# Mutating a nanobody against a Veillonella head decoration protein

The starting design is a 120-residue nanobody that sits with its CDR3 loop against a largely hydrophobic patch of its target, a head decoration protein from Veillonella.

Target sequence: MAKYFNESELSYKTLLAGTQQPVVTDVVKITPGEYVLGTLLANDGSGNFAPVASADSALGAVLLQDTTADDKKVLVAYTGEFLISGVICSDKKGPSDALVEAAKSVNIYFRKQSNKEVK

Starting nanobody: QLQLVETGGGLVKPGGSLRLSCVVSGFRVSLGLMAWVRQAPGKELEWVSDIFEVNGTTYYADSVKGRFTISTDNAKNTLYLQMSSLKPEDTAVYYCARVNPLFYYALVYWGQGTQVTVSS

Backbone model:
């Protein structure tokens, strides 16, 4: 259950006070590779998830852990609201406007937060 | 076993330089968002700098811009903070950290820190 904070408490924390979109997670098969937490993924049609390029037109999940080439099953989020600076595509770029728009159709949303605060 | 070990701190005169090192095991510095944060005596933690090597982006707090440089050596799995033009205000314990930036900028792993003291 999300806990709400008043706005003055949020000015020194990076936590979201409540969420507009629940985070639905799962453990899925991943194409072997070394990926960072926040990599944008799509199902490759064979039942495995694989990273998408920034200009691709679809995605299905956000990677919630780092991976090595030996990882077969990995934790992902199917839905949620994420910092756009916290996600990455296979071409080492953030998602294009087209990919951001496509993400909305699967209940994946991106927001900005430039403030770096500890706490 | 996951470990971050900071070294390179010490006593230095104002205007001097130090290079902090953070040797990481258990994950690759080149794949994650890595940060330096510091805590002066009696103060809250302060975000100093970060680097996301995957896309080459860096961040510096206004108080250190132009004086500090963050970098990595991926072969040694090591994060660096090159500090120059040091001031007494830079006196603090410096921590190396792995950040999870998905929802907010969260420190998920950090070391024991290394003391930097700037005094005449």
């Amino acid at each position: 259950m999300a806990k709400y904070f008043n706005e003055s408490e949020l000015s020194y924390k990076t936590l979201l006070a409540g969420t507009q979109q629940p985070v639905v997670t799962d453990v899925v098969k991943i194409t072997p590779g070394e990926y960072v937490l926040g990599t944008l993924l799509a199902n490759d049609g064979s039942g495995n998830f694989a990273p998408v390029a920034s200009a691709d037109s679809a995605l299905g999940a956000v990677l919630l852990q780092d991976t090595t080439a030996d990882d077969k099953k990995v934790l992902v989020a199917y839905t949620g609201e994420f910092l756009i600076s916290g996600v990455i595509c296979s071409d080492k770029k953030g998602p294009s406007d087209a990919l951001v728009e496509a993400a909305k159709s699967v209940n994946i949303y991106f927001r900005k937060q430039s403030n770096k605060e500890v706490k | 076993q996951l470990q971050l070990v900071e070294t390179g701190g010490g006593l230095v005169k104002p205007g001097g330089s130090l290079r902090l090192s953070c040797v990481v095991s258990g994950f690759r510095v080149s794949l994650g968002l890595m940060a330096w944060v510091r805590q002066a005596p009696g103060k809250e933690l302060e975000w100093v700098s970060d680097i996301f090597e995957v896309n080459g982006t860096t961040y510096y707090a206004d108080s250190v811009k132009g004086r500090f440089t963050i970098s990595t050596d991926n072969a040694k799995n090591t994060l660096y903070l090159q500090m120059s033009s040091l001031k007494p205000e830079d006196t603090a314990v410096y921590y190396c950290a792995r950040v999870n930036p998905l929802f907010y900028y969260a420190l998920v792993y950090w070391g024991q820190g290394t003391q930097v003291t700037v005094s005449s």

All structures here are computer models, and the effects on binding are predicted from them rather than measured. Numbering is sequential along each chain, not by an antibody scheme.

In CDR3, Leu102, Phe103 and Tyr105 cover the target's Val23, Leu37, Phe82 and Leu83, while CDR2 gathers around target Ile88. The nanobody's Trp47, Asp50 and Tyr59 meet target Lys116, and its Arg28 and Arg98 form salt bridges with target Glu34 and Asp66, respectively. Each step makes one nanobody mutation in the running best, initially the starting design, and is compared with it.

## Step 1: Proline 101 to threonine

Pro101 in CDR3 rests against target Gly86. With threonine there, the nanobody is predicted to bind much more weakly, and the mutation is dropped. No reliable pose emerges, perhaps because the loop needs the backbone restraint of the proline ring.

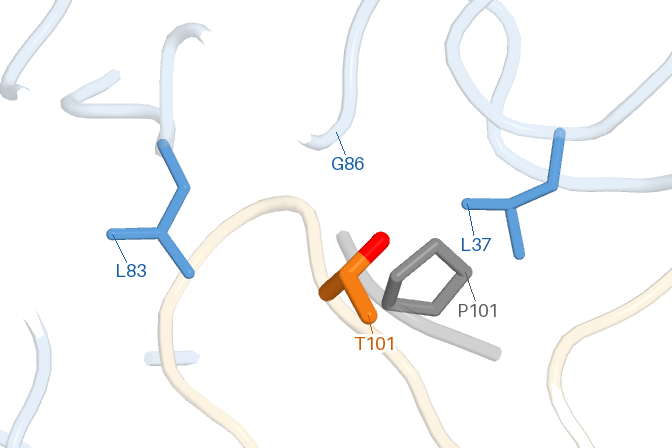
Proline 101 to threonine, with the old side chain in gray, the new one in orange, and target Leu37, Leu83 and Gly86 in blue. The close-ups each come from a single predicted structure, whose polar contacts are dashed; the text follows the consensus of the predictions, so the two can differ.

## Step 2: Leucine 102 to histidine

Leu102 in CDR3 touches target Leu37, Val62 and Phe82, and its backbone hydrogen-bonds to that of target Leu83. Predicted affinity falls sharply with histidine, so leucine stays. The variant cannot be placed with confidence; a polar ring probably suits these hydrophobic neighbours poorly.

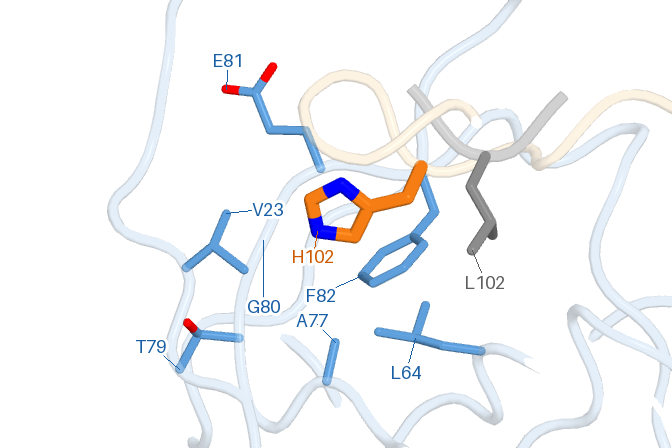
Leucine 102 to histidine, with target residues including Val23, Leu64 and Phe82.

## Step 3: Tyrosine 104 to glutamate

Tyr104 in CDR3 lies against target Thr14. Glutamate is expected to reduce affinity and is not kept. The pose shifts, and Glu104 touches target Leu83 and Gln113, forms a salt bridge with Arg111 and hydrogen-bonds to the Ser114 backbone. However, the nanobody's Leu31, Leu45 and Trp47 lose contacts, which may outweigh those gains.

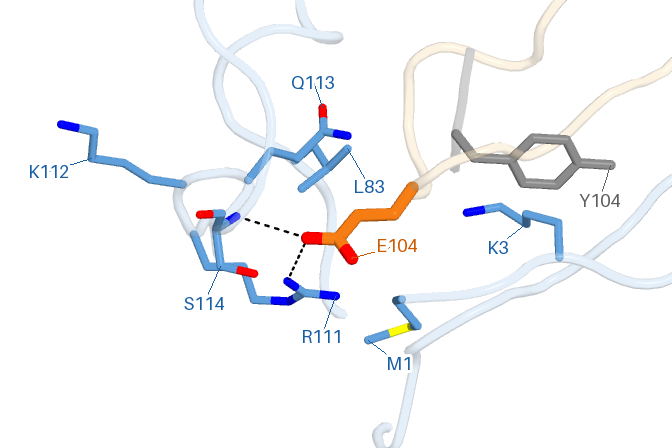
Tyrosine 104 to glutamate, with target residues including Leu83, Arg111, Gln113 and Ser114.

## Step 4: Phenylalanine 52 to methionine

Phe52 in CDR2 contacts target Val36 and Ile88. Methionine leaves predicted affinity about the same, and the running best keeps phenylalanine. In a shifted pose, Met52 meets target Gly86 instead, suggesting that a flexible hydrophobic side chain can find comparable packing nearby.

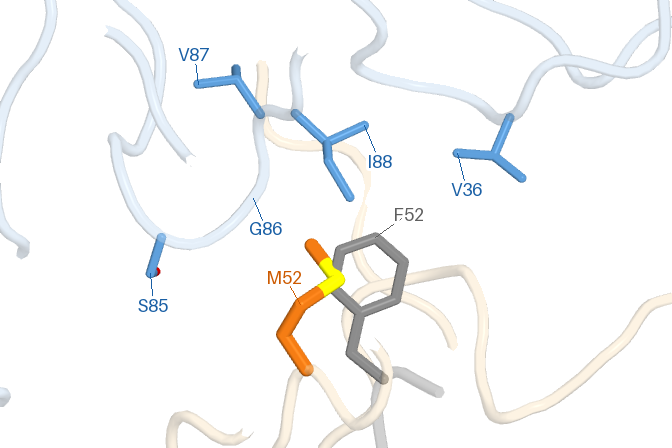
Phenylalanine 52 to methionine, with target residues including Val36, Gly86 and Ile88.

## Step 5: Proline 101 to tyrosine

Pro101, which sits on target Gly86, is now exchanged for tyrosine. The modelled interaction gets much weaker, and proline remains. As with threonine, there is no dependable pose. That two such different replacements fare alike points to a need for proline's compact, rigid shape.

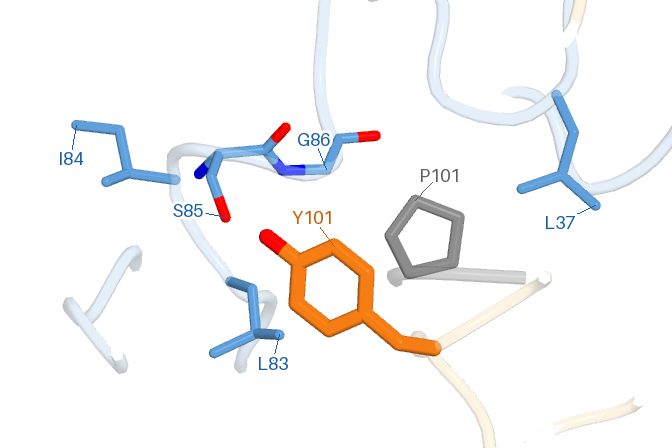
Proline 101 to tyrosine, with the variant overlaid on the earlier pose near target Leu37, Leu83 and Gly86.

## Step 6: Asparagine 55 to phenylalanine

Asn55 in CDR2 leans on target Ile88. Phenylalanine brings a large fall in predicted affinity and is discarded. The binding arrangement becomes uncertain. Although isoleucine is a hydrophobic partner, this loop position may accommodate a small polar residue more easily than a bulky ring.

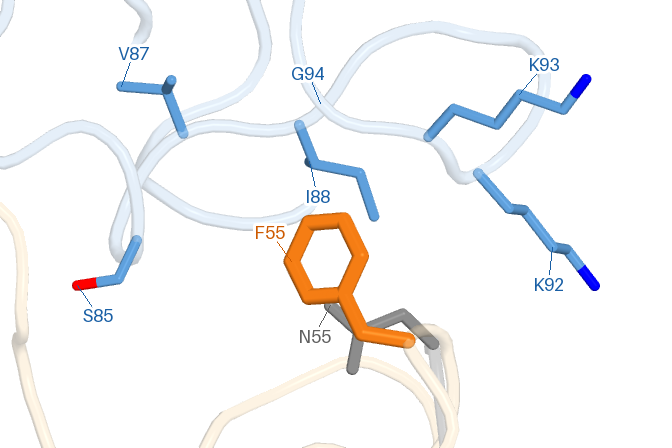
Asparagine 55 to phenylalanine, with target residues including Val87, Ile88 and Lys92.

## Step 7: Tyrosine 104 to isoleucine

Isoleucine replaces the Tyr104 ring that contacts target Thr14. This variant is predicted to bind more weakly and is set aside. Its pose is unresolved, but together with glutamate it suggests that neither negative charge nor aliphatic bulk substitutes for tyrosine.

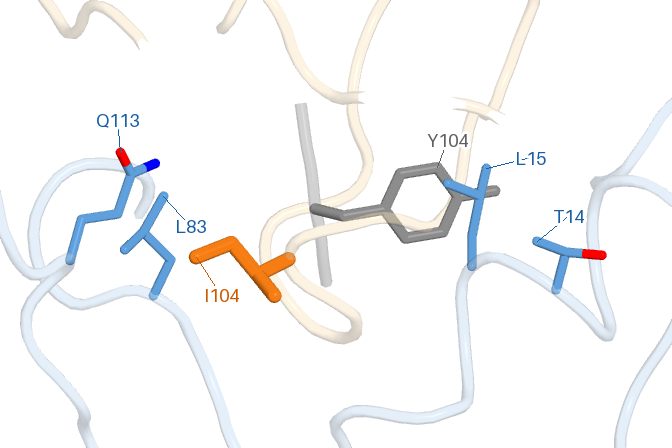
Tyrosine 104 to isoleucine, with target Thr14, Leu15, Leu83 and Gln113.

## Step 8: Valine 108 to isoleucine

Val108, late in CDR3, makes no consistent contact with the target. Predicted affinity rises with isoleucine, and this variant becomes the running best. Ile108 has no steady target partner either, and the nanobody's Leu102 loses its contact with target Val62, so the contacts do not explain the gain. The extra methylene group might help support the loop.

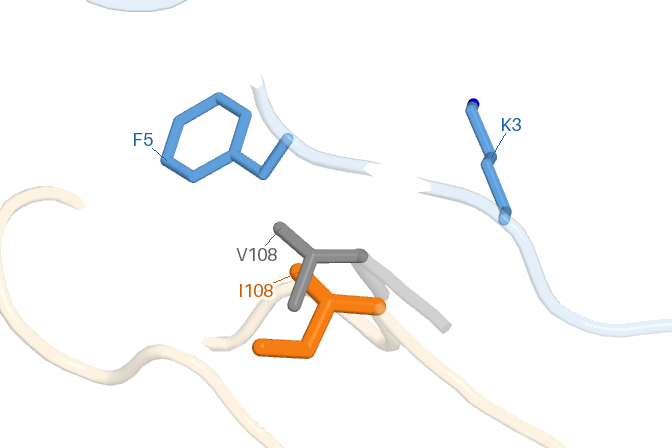
Valine 108 to isoleucine, with target Lys3 and Phe5.

## Step 9: Leucine 107 to isoleucine

Leu107 in CDR3 only grazes target Val118. Isoleucine is expected to reduce affinity greatly, so leucine is retained. No trustworthy pose is found. So slight a contact hardly accounts for the loss; branching closer to the backbone may disturb the loop's shape.

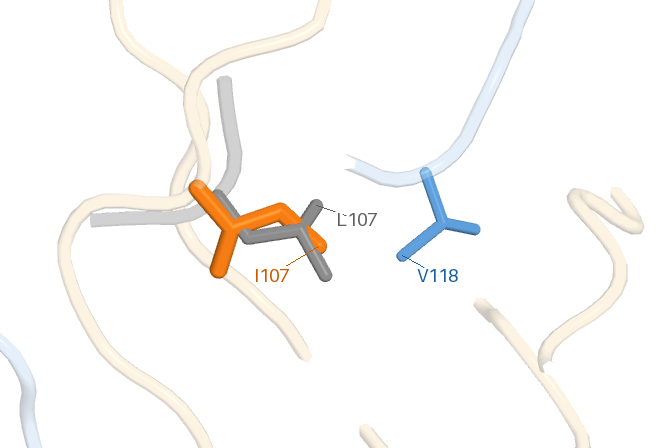
Leucine 107 to isoleucine, with the variant overlaid on the earlier pose near target Val118.

## Step 10: Phenylalanine 103 to tyrosine

Phe103 in CDR3 nestles against target Val23 and Phe82, and its backbone hydrogen-bonds to target Arg111. With tyrosine the modelled interaction gets weaker, and phenylalanine stays. Tyr103 preserves those contacts, but the pose shifts: nanobody Trp110 reaches target Tyr4, Phe5 and Asn6, while nanobody Tyr105 loses its packing against target Gln113. The added hydroxyl may be awkward to fit into this nonpolar site.

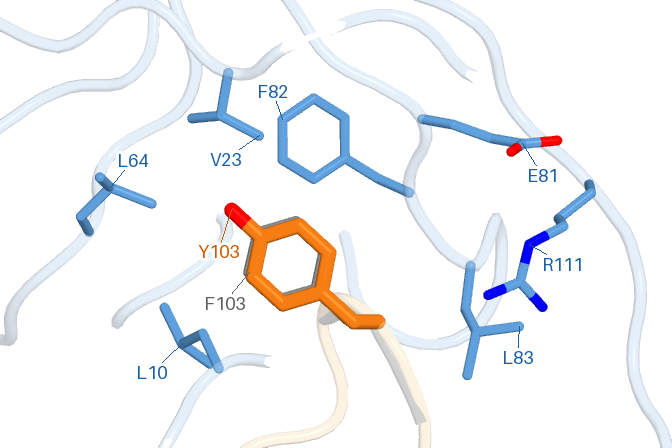
Phenylalanine 103 to tyrosine, with target residues including Val23, Phe82 and Arg111.

## Step 11: Tyrosine 59 to tryptophan

Tyr59 in CDR2 lies along target Lys116. Predicted affinity drops steeply with tryptophan, which is rejected. The model settles on no clear pose. Possibly the larger ring crowds the other nanobody side chains around that lysine.

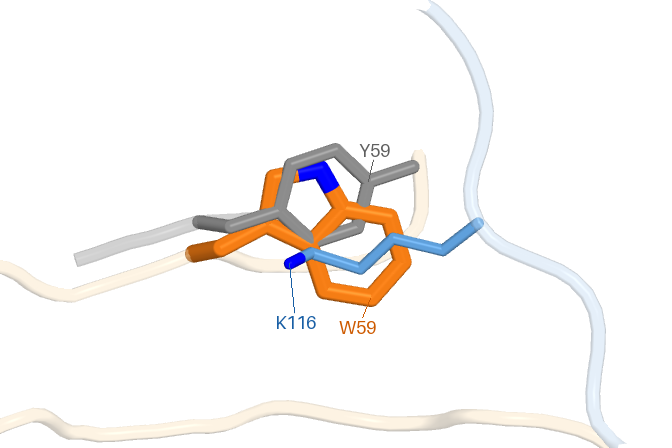
Tyrosine 59 to tryptophan, with target Lys116.

## Step 12: Methionine 34 to leucine

Met34 in CDR1 has no stable contact with the target. The leucine variant is predicted to bind more weakly and is not carried forward. Leu34 makes none either, yet nanobody Tyr104 loses a contact with target Lys119, while nanobody Leu102 and Trp110 gain others. This position usually faces the nanobody's core, so the effect is probably indirect.

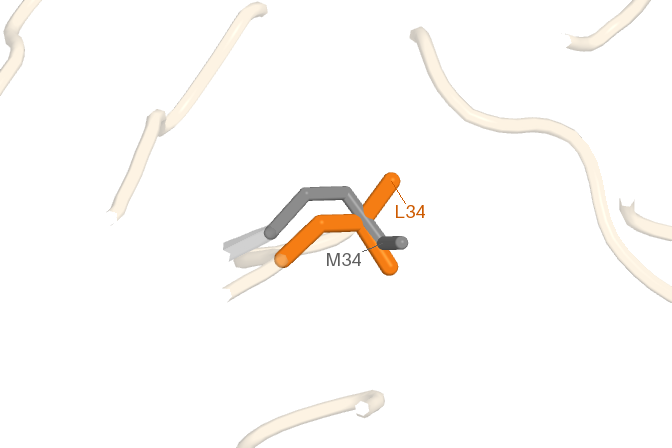
Methionine 34 to leucine, with no target residue close enough to be drawn.

## Step 13: Tyrosine 105 to leucine

Tyr105 in CDR3 touches target Leu83, Gln113 and Lys116, and hydrogen-bonds to the target's Ser85 and Gln113 backbone. Leucine makes the modelled interaction far weaker, so tyrosine is kept. The variant has no convincing pose, plausibly because leucine supplies neither the broad ring nor the hydroxyl.

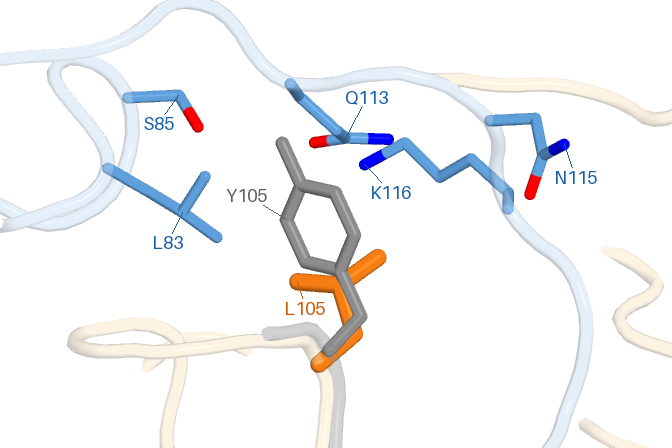
Tyrosine 105 to leucine, with target residues including Leu83, Ser85, Gln113 and Lys116.

## Step 14: Tyrosine 105 to threonine

The same Tyr105, spanning target Leu83, Ser85, Gln113 and Lys116, becomes threonine. Predicted affinity falls, and the running best is unchanged. The nanobody adopts a different pose in which Thr105 has no lasting target contact. A hydroxyl on so short a side chain presumably cannot reach tyrosine's partners.

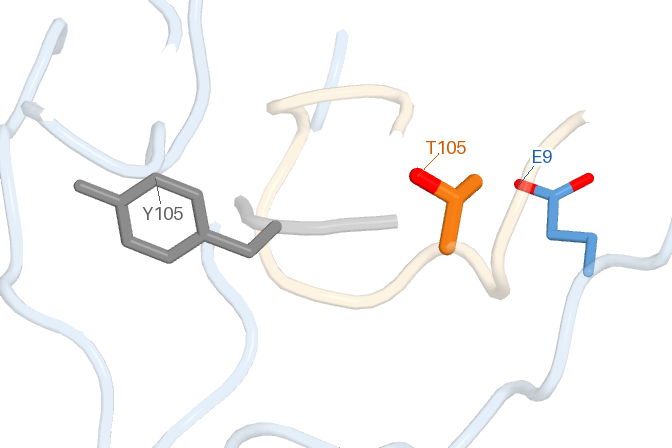
Tyrosine 105 to threonine, with the old nanobody overlaid on the new pose and target Glu9 drawn.

## Step 15: Asparagine 55 to tyrosine

Tyrosine takes the place of Asn55, next to target Ile88. The mutation is expected to reduce affinity and is left behind. Tyr55 contacts target Ile88 and Lys93 and hydrogen-bonds to the Val87 backbone, but nanobody Tyr105 no longer packs against target Gln113. A ring again seems costly here, though the hydrogen bond may soften the loss relative to phenylalanine.

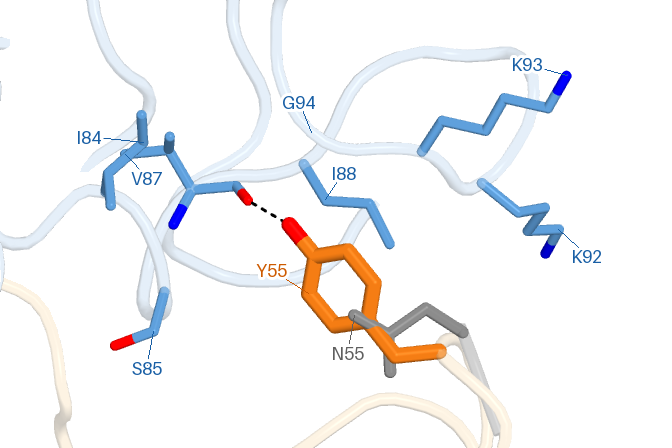
Asparagine 55 to tyrosine, with target residues including Val87, Ile88 and Lys93.

## Step 16: Alanine 106 to glutamate

Ala106 in CDR3 has no regular partner on the target. With glutamate the nanobody is predicted to bind more tightly, so Glu106 joins Ile108 in the running best. It forms no persistent target contact, leaving the cause open. Longer-range attraction to the target's Lys119 is one possibility.

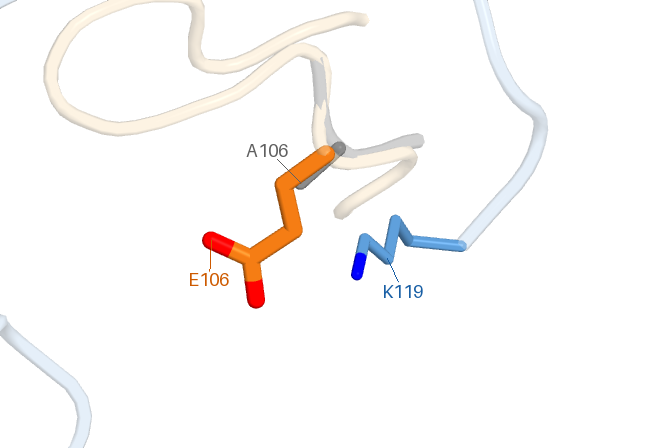
Alanine 106 to glutamate, with target Lys119.

## Step 17: Arginine 28 to lysine

Arg28 in CDR1 rests on target Glu34 and forms a salt bridge with it. Predicted affinity is essentially unchanged with lysine, and arginine stays. Lys28 reproduces both interactions, suggesting that either positive side chain serves.

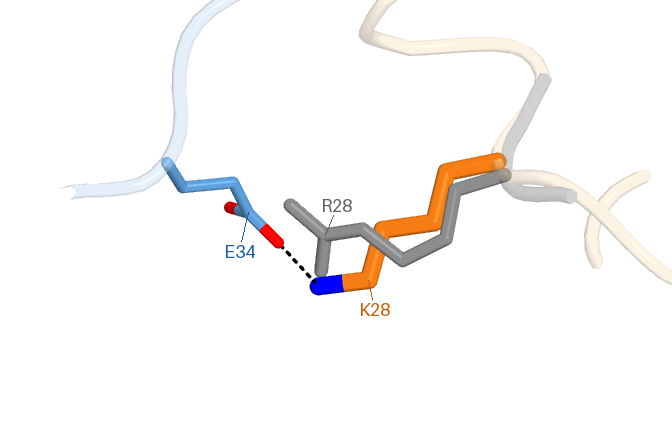
Arginine 28 to lysine, with target Glu34.

## Step 18: Leucine 102 to isoleucine

Leu102 now contacts target Leu37, Gly38 and Phe82, and retains its backbone hydrogen bond with target Leu83. The isoleucine variant is predicted to bind far more weakly and is not adopted. Its placement is unreliable. Taken with histidine, this suggests that the site needs leucine's shape as well as its hydrophobicity.

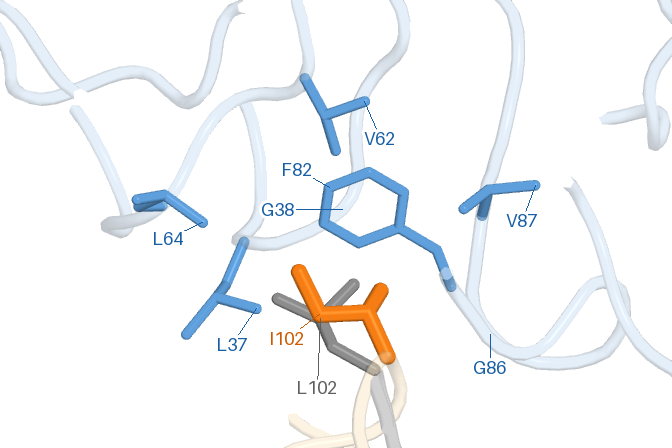
Leucine 102 to isoleucine, with target residues including Leu37, Gly38, Val62 and Phe82.

## Valine 108 to isoleucine with alanine 106 to glutamate

The best design overall carries these two mutations. It is predicted to bind much more tightly than the starting design, although confidence in its modelled interface is only moderate.

Final nanobody: QLQLVETGGGLVKPGGSLRLSCVVSGFRVSLGLMAWVRQAPGKELEWVSDIFEVNGTTYYADSVKGRFTISTDNAKNTLYLQMSSLKPEDTAVYYCARVNPLFYYELIYWGQGTQVTVSS

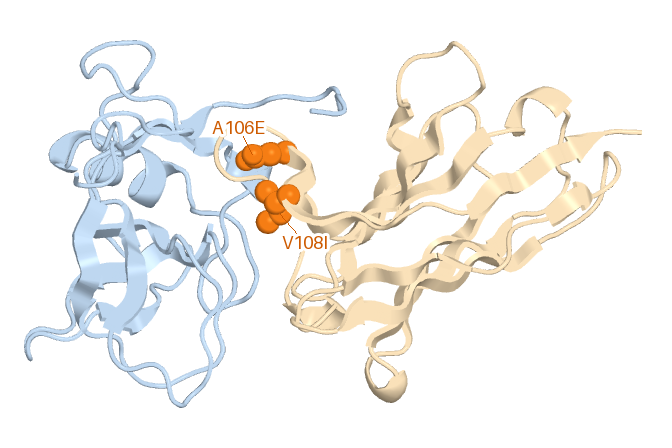
The whole final complex, with the target in pale blue, the nanobody in pale orange, and its Glu106 and Ile108 side chains as orange spheres.

## What this target wants from a binder

The predictions favor an interface carried by CDR3: proline at 101 against target Gly86, leucine at 102 against target Leu37 and Phe82, and phenylalanine at 103 against target Val23 and Phe82. They prefer tyrosine at 104, and also at 105, where it combines packing with a hydrogen bond to target Ser85. Glutamate at 106 and isoleucine at 108 raise predicted affinity without steady contacts of their own.

Around this loop, the favored design pairs Arg98 with target Asp66 and surrounds target Lys116 with Trp47, Asp50 and Tyr59. Position 28 accepts arginine or lysine opposite target Glu34, and position 52 accepts phenylalanine or methionine.

The predictions argue against aromatic rings at nanobody position 55, tryptophan at 59 and shorter side chains at 105. They also disfavor several seemingly conservative mutations: isoleucine for leucine at 102 or 107, tyrosine at 103 and leucine at 34.